Tuning a nanobody against an HxlR-type protein from Cupriavidus lacunae

The target is an HxlR-type helix-turn-helix (HTH) domain-containing protein from Cupriavidus lacunae, and the sequence here may cover just one domain of it.

Target sequence: MENHSSPHAPDVRLAASSRHAIVRATLVLGERWSILIVREAFNGSTRFDEFARSLGIAPNILSARLKSLVARGVLTRKCITCGCRPAYLLTDRGRALQPTLAALESWADIWLPMDQGAAAPSCTELKAPNDHV

The site is a helical stretch from Q98 to W111, plus the loop residues L112, P113 and M114. It offers two small alanines (A102 and A103), a serine (S106), two acids (E105 and D109) and the hydrophobic W107, I110 and W111. The binder is a 121-residue nanobody, numbered sequentially along the chain and not by an antibody scheme.

Starting design: QVQLVESGGRLVQTGGSLRLSCAASGDTSSISLMGWFRQAPGKEREFVAAILVEFGITYYADSVAGRFTISRDNAKNTVALQMNSLKPEDTAIYYCAASPRGTYLADADYWGQGTQVTVSS

Co-folded model of the target and the binder:
Amino acid sequence: MENHSSPHAPDVRLAASSRHAIVRATLVLGERWSILIVREAFNGSTRFDEFARSLGIAPNILSARLKSLVARGVLTRKCITCGCRPAYLLTDRGRALQPTLAALESWADIWLPMDQGAAAPSCTELKAPNDHV
Amino acid sequence: QVQLVESGGRLVQTGGSLRLSCAASGDTSSISLMGWFRQAPGKEREFVAAILVEFGITYYADSVAGRFTISRDNAKNTVALQMNSLKPEDTAIYYCAASPRGTYLADADYWGQGTQVTVSS
Repeated sequence: MENHSSPHAPDVRLAASSRHAIVRATLVLGERWSILIVREAFNGSTRFDEFARSLGIAPNILSARLKSLVARGVLTRKCITCGCRPAYLLTDRGRALQPTLAALESWADIWLPMDQGAAAPSCTELKAPNDHV
Repeated sequence: QVQLVESGGRLVQTGGSLRLSCAASGDTSSISLMGWFRQAPGKEREFVAAILVEFGITYYADSVAGRFTISRDNAKNTVALQMNSLKPEDTAIYYCAASPRGTYLADADYWGQGTQVTVSS
């Protein structure tokens, strides 16, 4: 057997993958909660408790994902009122994801029957209180 | 309420071309996807093509990819299905469907009455 398991081949593919646009996009959207948080922001959620209630996500996970989305410029964290209950608002970069999410959802609406066991159970299967997209 | 009206179905020869049209009227502002399904005698209805209305992204079943083209005219809320290189197995009733966001298109609430396409050998 001479299977050339050279680090060269995996290293080259990994480096090329890091430069591909889809790989860069996965840093924002490659984690399920991140996509769902962005979708909830398009539905009008801005407060931590709104995201937590709509998604049924553990608070420590939600906090980490919101921090990541802010760091990547998809959301911005603002203290809107005295007492500092921060709001997480879509930036221009975040709003530019609207057609991307629409394409992902339309693909699912065509190819994935409703009973395929999509996202985690509970509140992620339906739009929360508002669907404004 | 949305009403869908298909037109353009007829008899054509193998290798021929045909253009179907579907006009949507009524409260069309909620429509996200429009598309075509077909049902041959004795078979279940199957997906043919769809378009995401707002962004123009198109989807095709493998059996028609490269031969059929779906397009839209936003000003008229009309989608068209250009069918080239027709084969006898394309013979079916073609139905227009429309759905809002988040609805599986095959289970949509809005369907046209269908238009017959017959491809003779």

Every structure and outcome here comes from prediction, and none has been measured. Each variant is made from the running best and compared with it.

The first variant, L33→V, is predicted to be very harmful. In the starting design, the binder's L33 in CDR1 lies against the target's S106 and I110, and with valine the complex has no reliable pose. Valine is a carbon shorter and branches next to the backbone, so it probably cannot fill the same space.

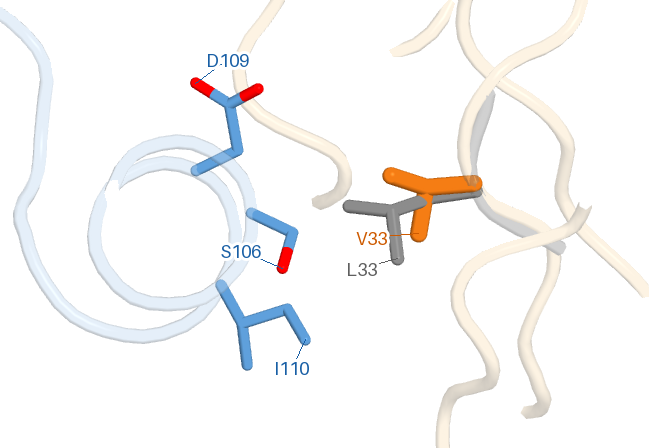
L33→V is overlaid on the earlier pose near S106, D109 and I110, with the old side chain gray, the new one orange and target residues blue. These views use one predicted model apiece and draw its polar contacts as dashes; the discussion ignores those that don't recur across predictions.

Y59→F, in CDR2, is predicted to be harmless, scoring about level with the starting design, which stays the running best. The tyrosine hydrogen bonds to the target's S106 and the backbone of A103, while packing against S106, W107 and I110. Phenylalanine gives up the hydrogen bonds but keeps that packing and also touches A103. The pose shifts, so that the binder's I57 reaches the target's P99 and its Y104 reaches W111, while its L52 leaves S106 and Y104 leaves M114. The hydroxyl looks dispensable as long as the ring stays.

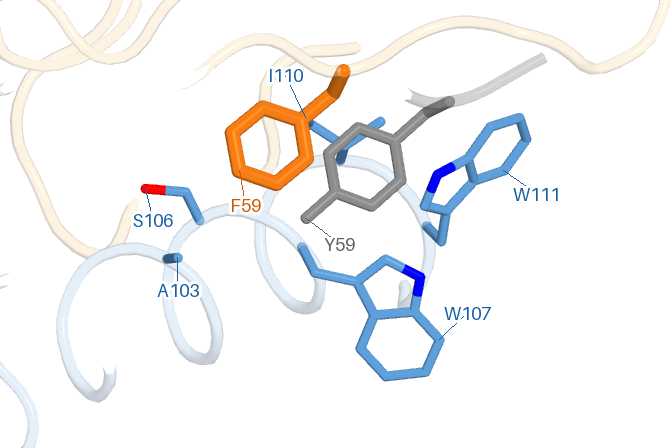
Y59→F is shown with the target's A103, S106, W107, I110 and W111.

F55→Q/P100→N scores far below the running best, and no dependable pose emerges. The binder's F55 in CDR2 covers the target's P99 and A102, whereas its P100 in CDR3 only grazes D109. Glutamine puts a polar amide over a nonpolar patch, and losing proline may loosen CDR3. Either could be responsible.

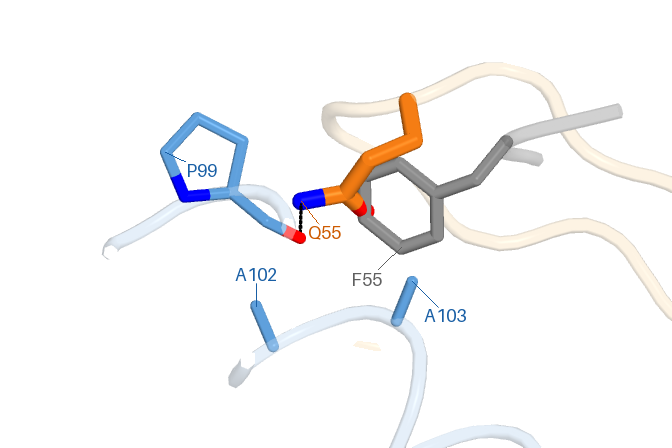
F55→Q is shown beside the target's P99, A102 and A103.

Y59→R is predicted to be very harmful, leaving the binder's placement uncertain. Arginine can donate hydrogen bonds, but it brings a charge and a flexible chain to a spot where a ring rests on the target's W107 and I110. Since phenylalanine is tolerated, the likely trouble is the lost ring or the added charge.

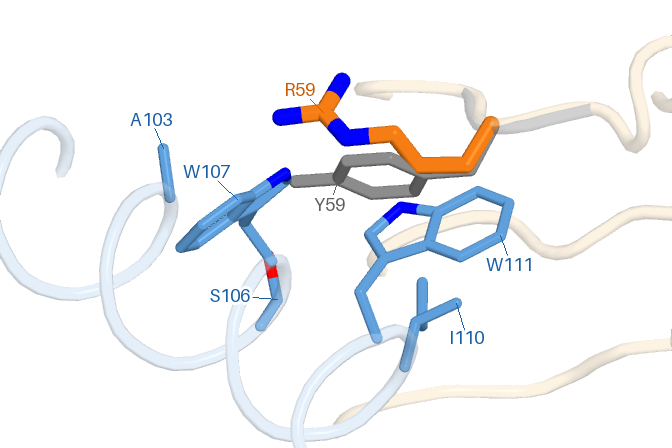
Y59→R is placed on the earlier pose among the target's A103, S106, W107, I110 and W111.

L52→I/R101→E also scores far below the running best, with no trustworthy pose. The binder's L52 in CDR2 sits on the target's A102 and S106, and isoleucine moves its branch point toward the backbone. R101 in CDR3 forms a salt bridge with the target's E105, so glutamate there would put like charges together. Repulsion is plausible, but this pair cannot separate it from the change of shape at 52.

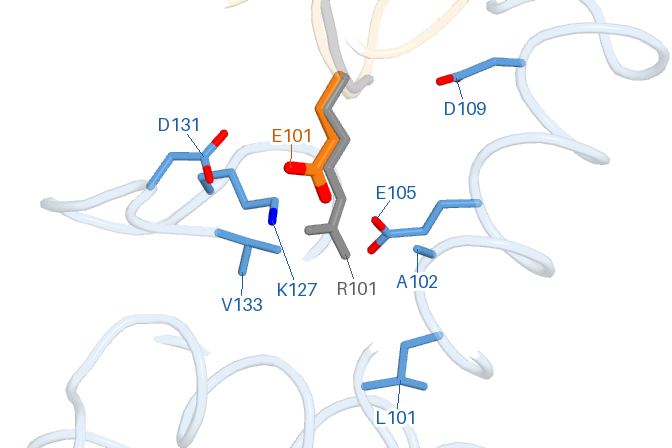
R101→E is overlaid on the earlier pose, with target residues including A102, E105, D109 and K127.

R101→A is predicted to be harmless, scoring about the same, and is not carried forward. The salt bridge and packing with the target's E105 disappear, and the alanine only brushes D109. A salt bridge can contribute little when water competes for both partners, which may be the case here. Simply losing this one is therefore unlikely to explain the previous variant.

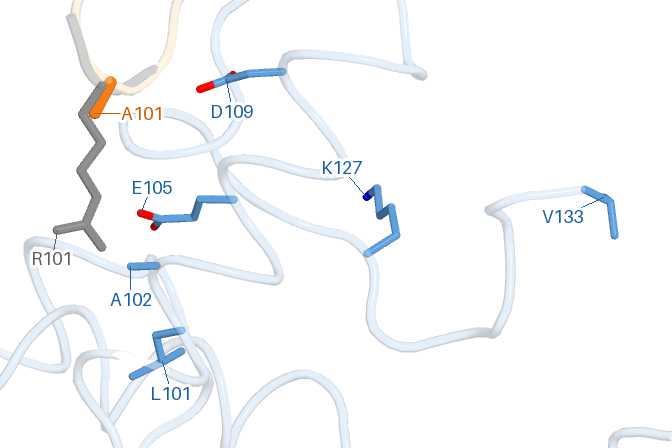
R101→A is shown with target residues including A102, E105 and D109.

With Y59→K/G102→N, the design scores far below the running best and has no convincing pose. Lysine replaces the ring on the target's W107 and I110 with a charged chain. The binder's G102 in CDR3 hydrogen bonds through its backbone to the target's D109, and asparagine adds a side chain at that close approach. Both mutations are suspects.

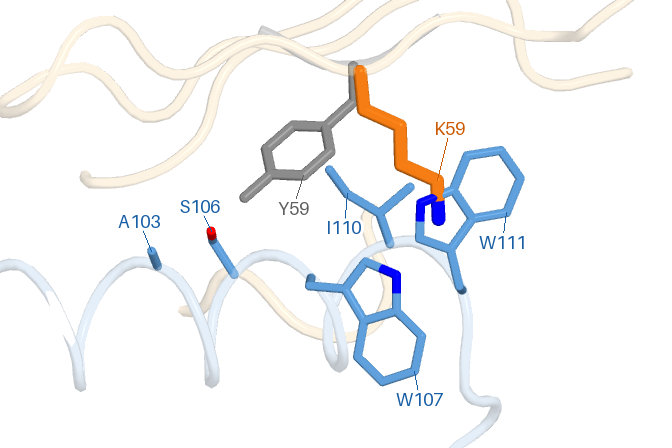
Y59→K is placed on the earlier pose near the target's A103, S106, W107, I110 and W111.

Y59→T/G102→K is likewise predicted to be very harmful, again without a reliable pose. Threonine has a hydroxyl but is much too short to stand in for tyrosine. Lysine at 102 might seem a good partner for the target's D109, but any such attraction fails to rescue the pair, and the blame cannot be divided.

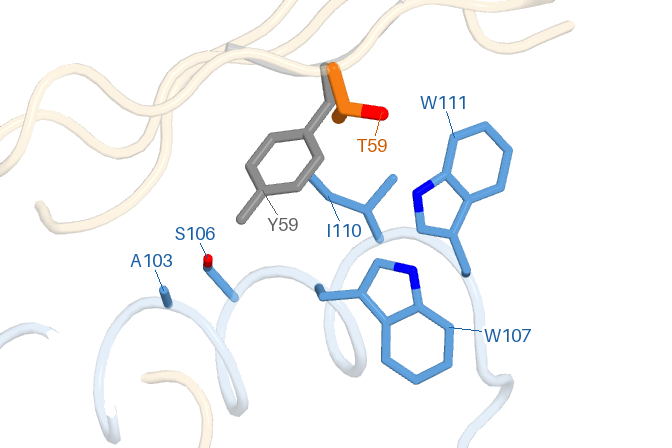
Y59→T is overlaid on the earlier pose with the target's A103, S106, W107, I110 and W111.

F55→V scores below the running best, and the binder cannot be placed with confidence. Valine keeps the position hydrophobic, but has much less surface to lay over the target's P99 and A102. Aromatic rings stack well against proline, so size and flatness probably matter here as well as greasiness.

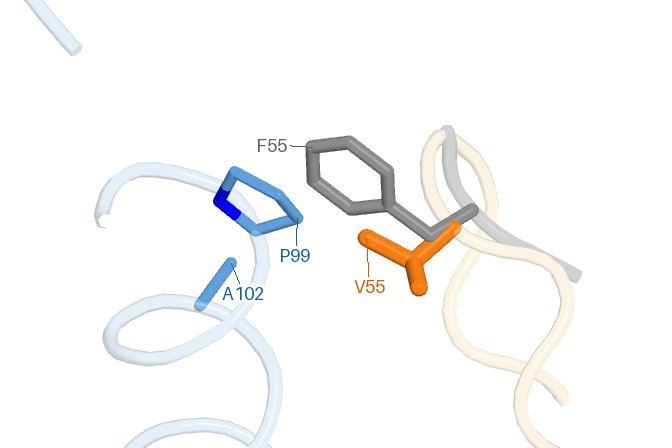
F55→V is placed on the earlier pose beside the target's P99 and A102.

L52→K is predicted to be harmful and yields no dependable pose. Leucine fits against the target's A102 and S106, neither of which offers a counter-charge. Lysine may be too long for that space, or costly to shield from water.

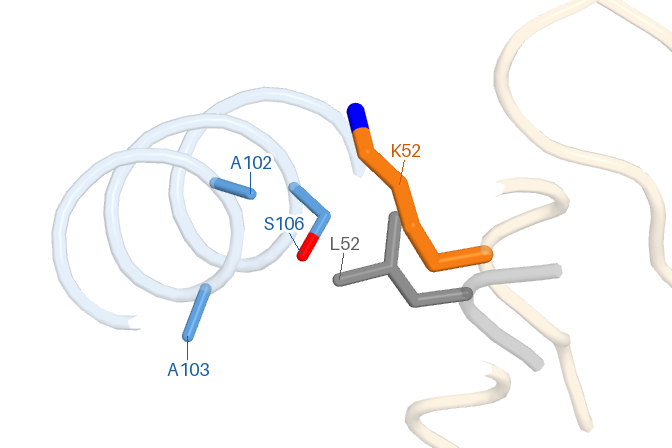
L52→K is shown with the target's A102, A103 and S106.

Y104→V scores below the running best, also with an uncertain pose. The binder's Y104 in CDR3 spreads across the end of the target helix and the following loop, touching D109, I110, L112, P113 and M114. A small branched side chain presumably cannot span that surface.

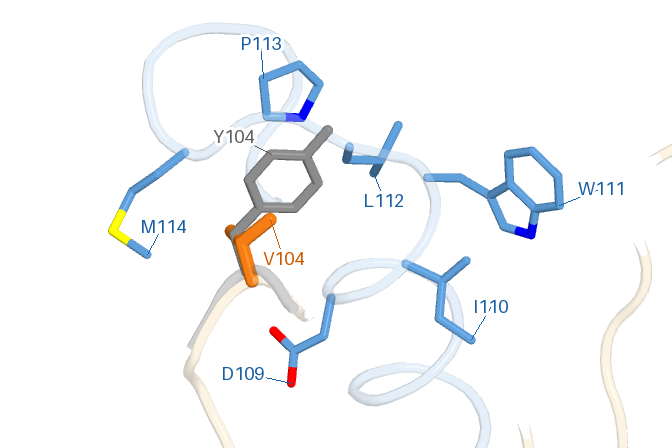
Y104→V is shown among the target's D109, I110, W111, L112, P113 and M114.

L105→F is predicted to be helpful and becomes the running best. The binder's L105 in CDR3 makes a backbone-to-backbone hydrogen bond with the target's D109. Phenylalanine keeps that bond and adds packing against I110, which the binder's L33, F47, A50 and Y59 already contact in the starting design. The larger ring probably completes the hydrophobic enclosure around this isoleucine.

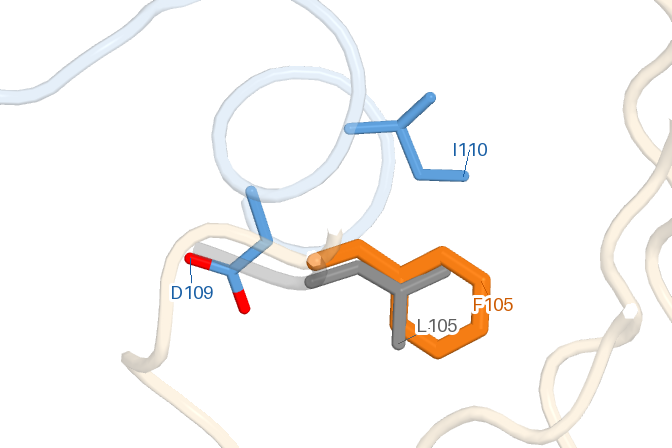
L105→F is shown next to the target's D109 and I110.

Y59→I/R101→L scores below this new running best, with no trustworthy pose. In the L105→F design, the binder's R101 only skims the target's N43, E105 and D109, while Y59 retains its hydrogen bonds and packing. Given that alanine is tolerated at 101, the lost ring at 59 is the likelier cause, although neither mutation is tested alone.

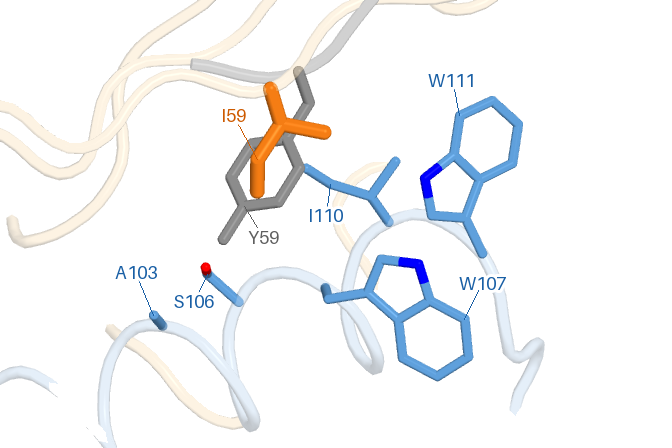
Y59→I is shown among the target's A103, S106, W107, I110 and W111.

L52→I/Y104→V is predicted to be very harmful and leaves the pose unresolved. In the running best, the binder's L52 rests on the target's A102 and S106, and its Y104 now lies mainly on L112 and P113. Valine at 104 is already unfavorable alone. Isoleucine at 52 may add to the damage, but the background has changed too, so its share is unclear.

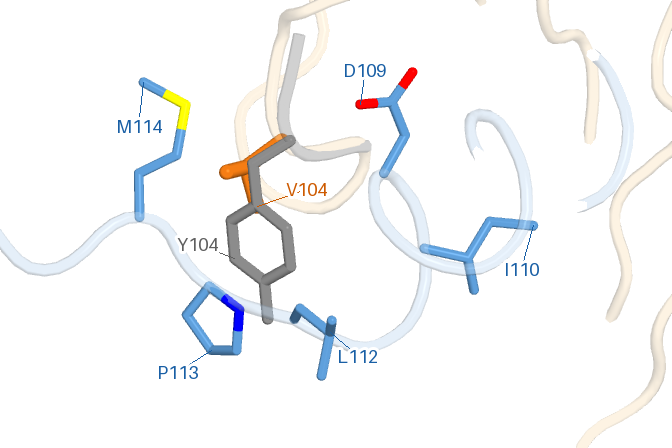
Y104→V is overlaid on the earlier pose near the target's D109, I110, L112, P113 and M114.

T103→K/Y104→R scores below the running best. The binder's T103 in CDR3 has only a glancing contact with the target's D109. Both new side chains merely graze D109 and M114, and the tyrosine's packing on L112 and P113 is gone. Neither positive charge forms a salt bridge with the nearby acid, so the pair seems to give up useful packing for little return.

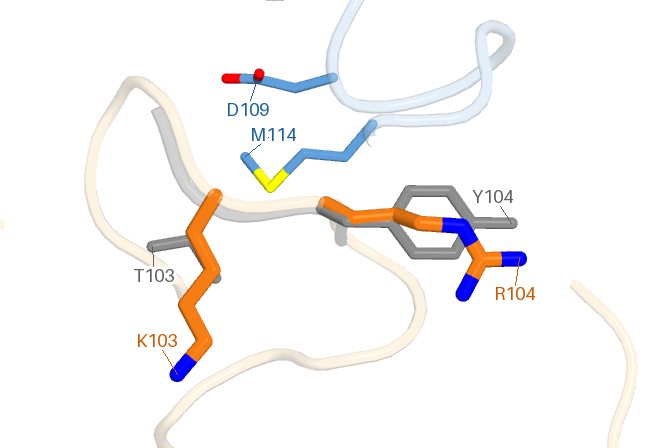
T103→K/Y104→R is shown near the target's D109 and M114, with the old binder laid onto the new pose.

G102→A is predicted to be very harmful, and no reliable pose remains. It adds just a methyl group where the binder's backbone hydrogen bonds to the target's D109. There may be no room for a side chain, or the loop may need backbone angles that only glycine adopts easily. Either would fit the earlier pairs carrying asparagine or lysine here.

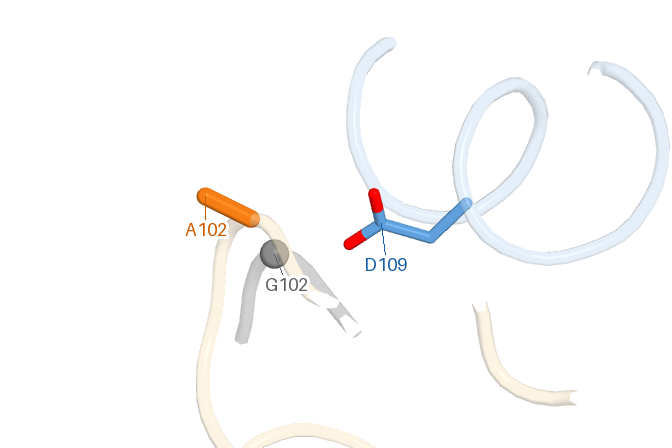
G102→A is placed on the earlier pose beside the target's D109.

L52→N scores above the running best and takes its place, with L105→F retained. Leucine's packing on the target's A102 and S106 gives way to a hydrogen bond from asparagine to S106, and the binder's Y59 loses its own bond to that serine. Asparagine is close to leucine in size and branches at the same carbon, unlike isoleucine or lysine. It probably fits the same space while giving the serine hydroxyl a polar partner.

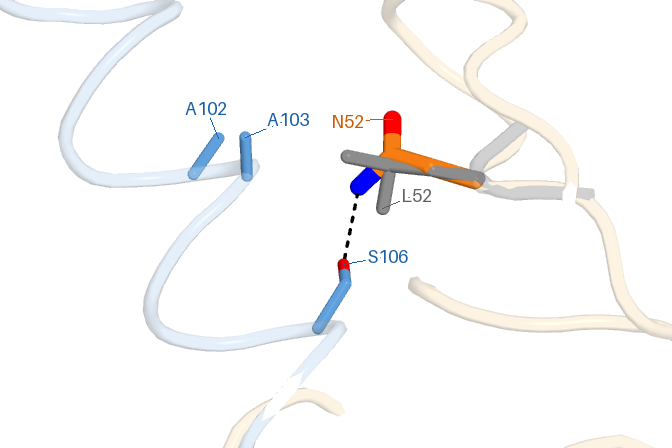
L52→N is shown with the target's A102, A103 and S106.

Y59→F/R101→K is predicted to be helpful and becomes the running best. Phenylalanine drops the hydrogen bond to the backbone of the target's A103 but keeps the packing on S106, W107 and I110. Lysine forms a salt bridge with the target's E105, which arginine only leans against in the preceding design. With the binder's N52 now serving S106, the tyrosine hydroxyl may have little left to do. However, Y59→F alone is neutral in the starting design and R101→K is never tried alone, so the credit belongs to the pair.

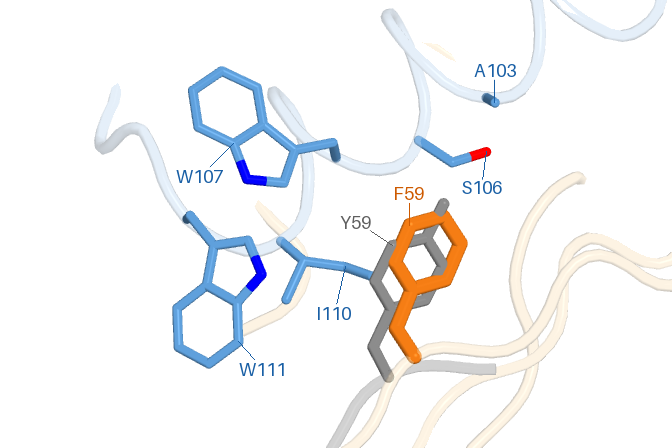
Y59→F is shown among the target's A103, S106, W107, I110 and W111.

The overall best design thus carries L52→N/Y59→F/R101→K/L105→F. It scores far above the starting design, and its modelled interface is moderately confident.

Final design: QVQLVESGGRLVQTGGSLRLSCAASGDTSSISLMGWFRQAPGKEREFVAAINVEFGITFYADSVAGRFTISRDNAKNTVALQMNSLKPEDTAIYYCAASPKGTYFADADYWGQGTQVTVSS

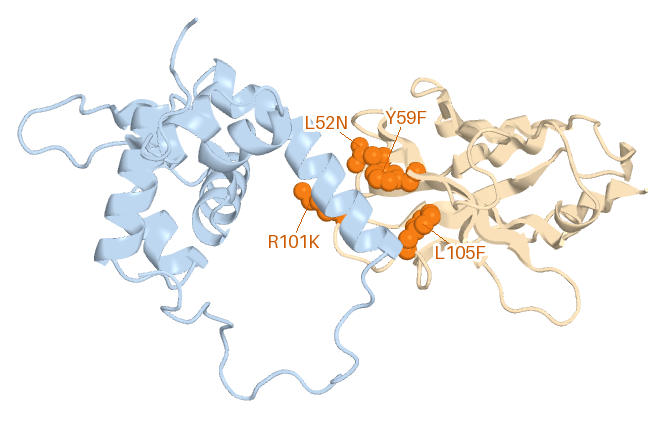
The whole final complex is shown with the target pale blue, the binder pale orange and the side chains that differ from the start as orange spheres.

For this target, the predictions favor a hydrophobic enclosure around I110, built from the binder's L33, F47, A50, F59, Y104 and F105. They favor aromatic rings at 55 over the target's Q98, P99 and A102, at 59 against W107 and I110, and at 104 over L112 and P113, with phenylalanine preferred to leucine at 105. The ring at 59 does not appear to need a hydroxyl.

On the polar side, they favor a compact asparagine at binder position 52 to hydrogen bond with the target's S106, and glycine at 102, whose backbone meets D109 along with that of residue 105. Position 101 is more forgiving: lysine pairs with the target's E105 in the best design, but alanine is tolerated in the starting one. The changes predicted to be worth avoiding are shrinking 33, 55 or 104 to valine, putting a long positive side chain at 52 or 59, and adding even a methyl at 102. An acid at 101 and positive charges at 103 and 104 also look unpromising, though that evidence comes only from paired mutations.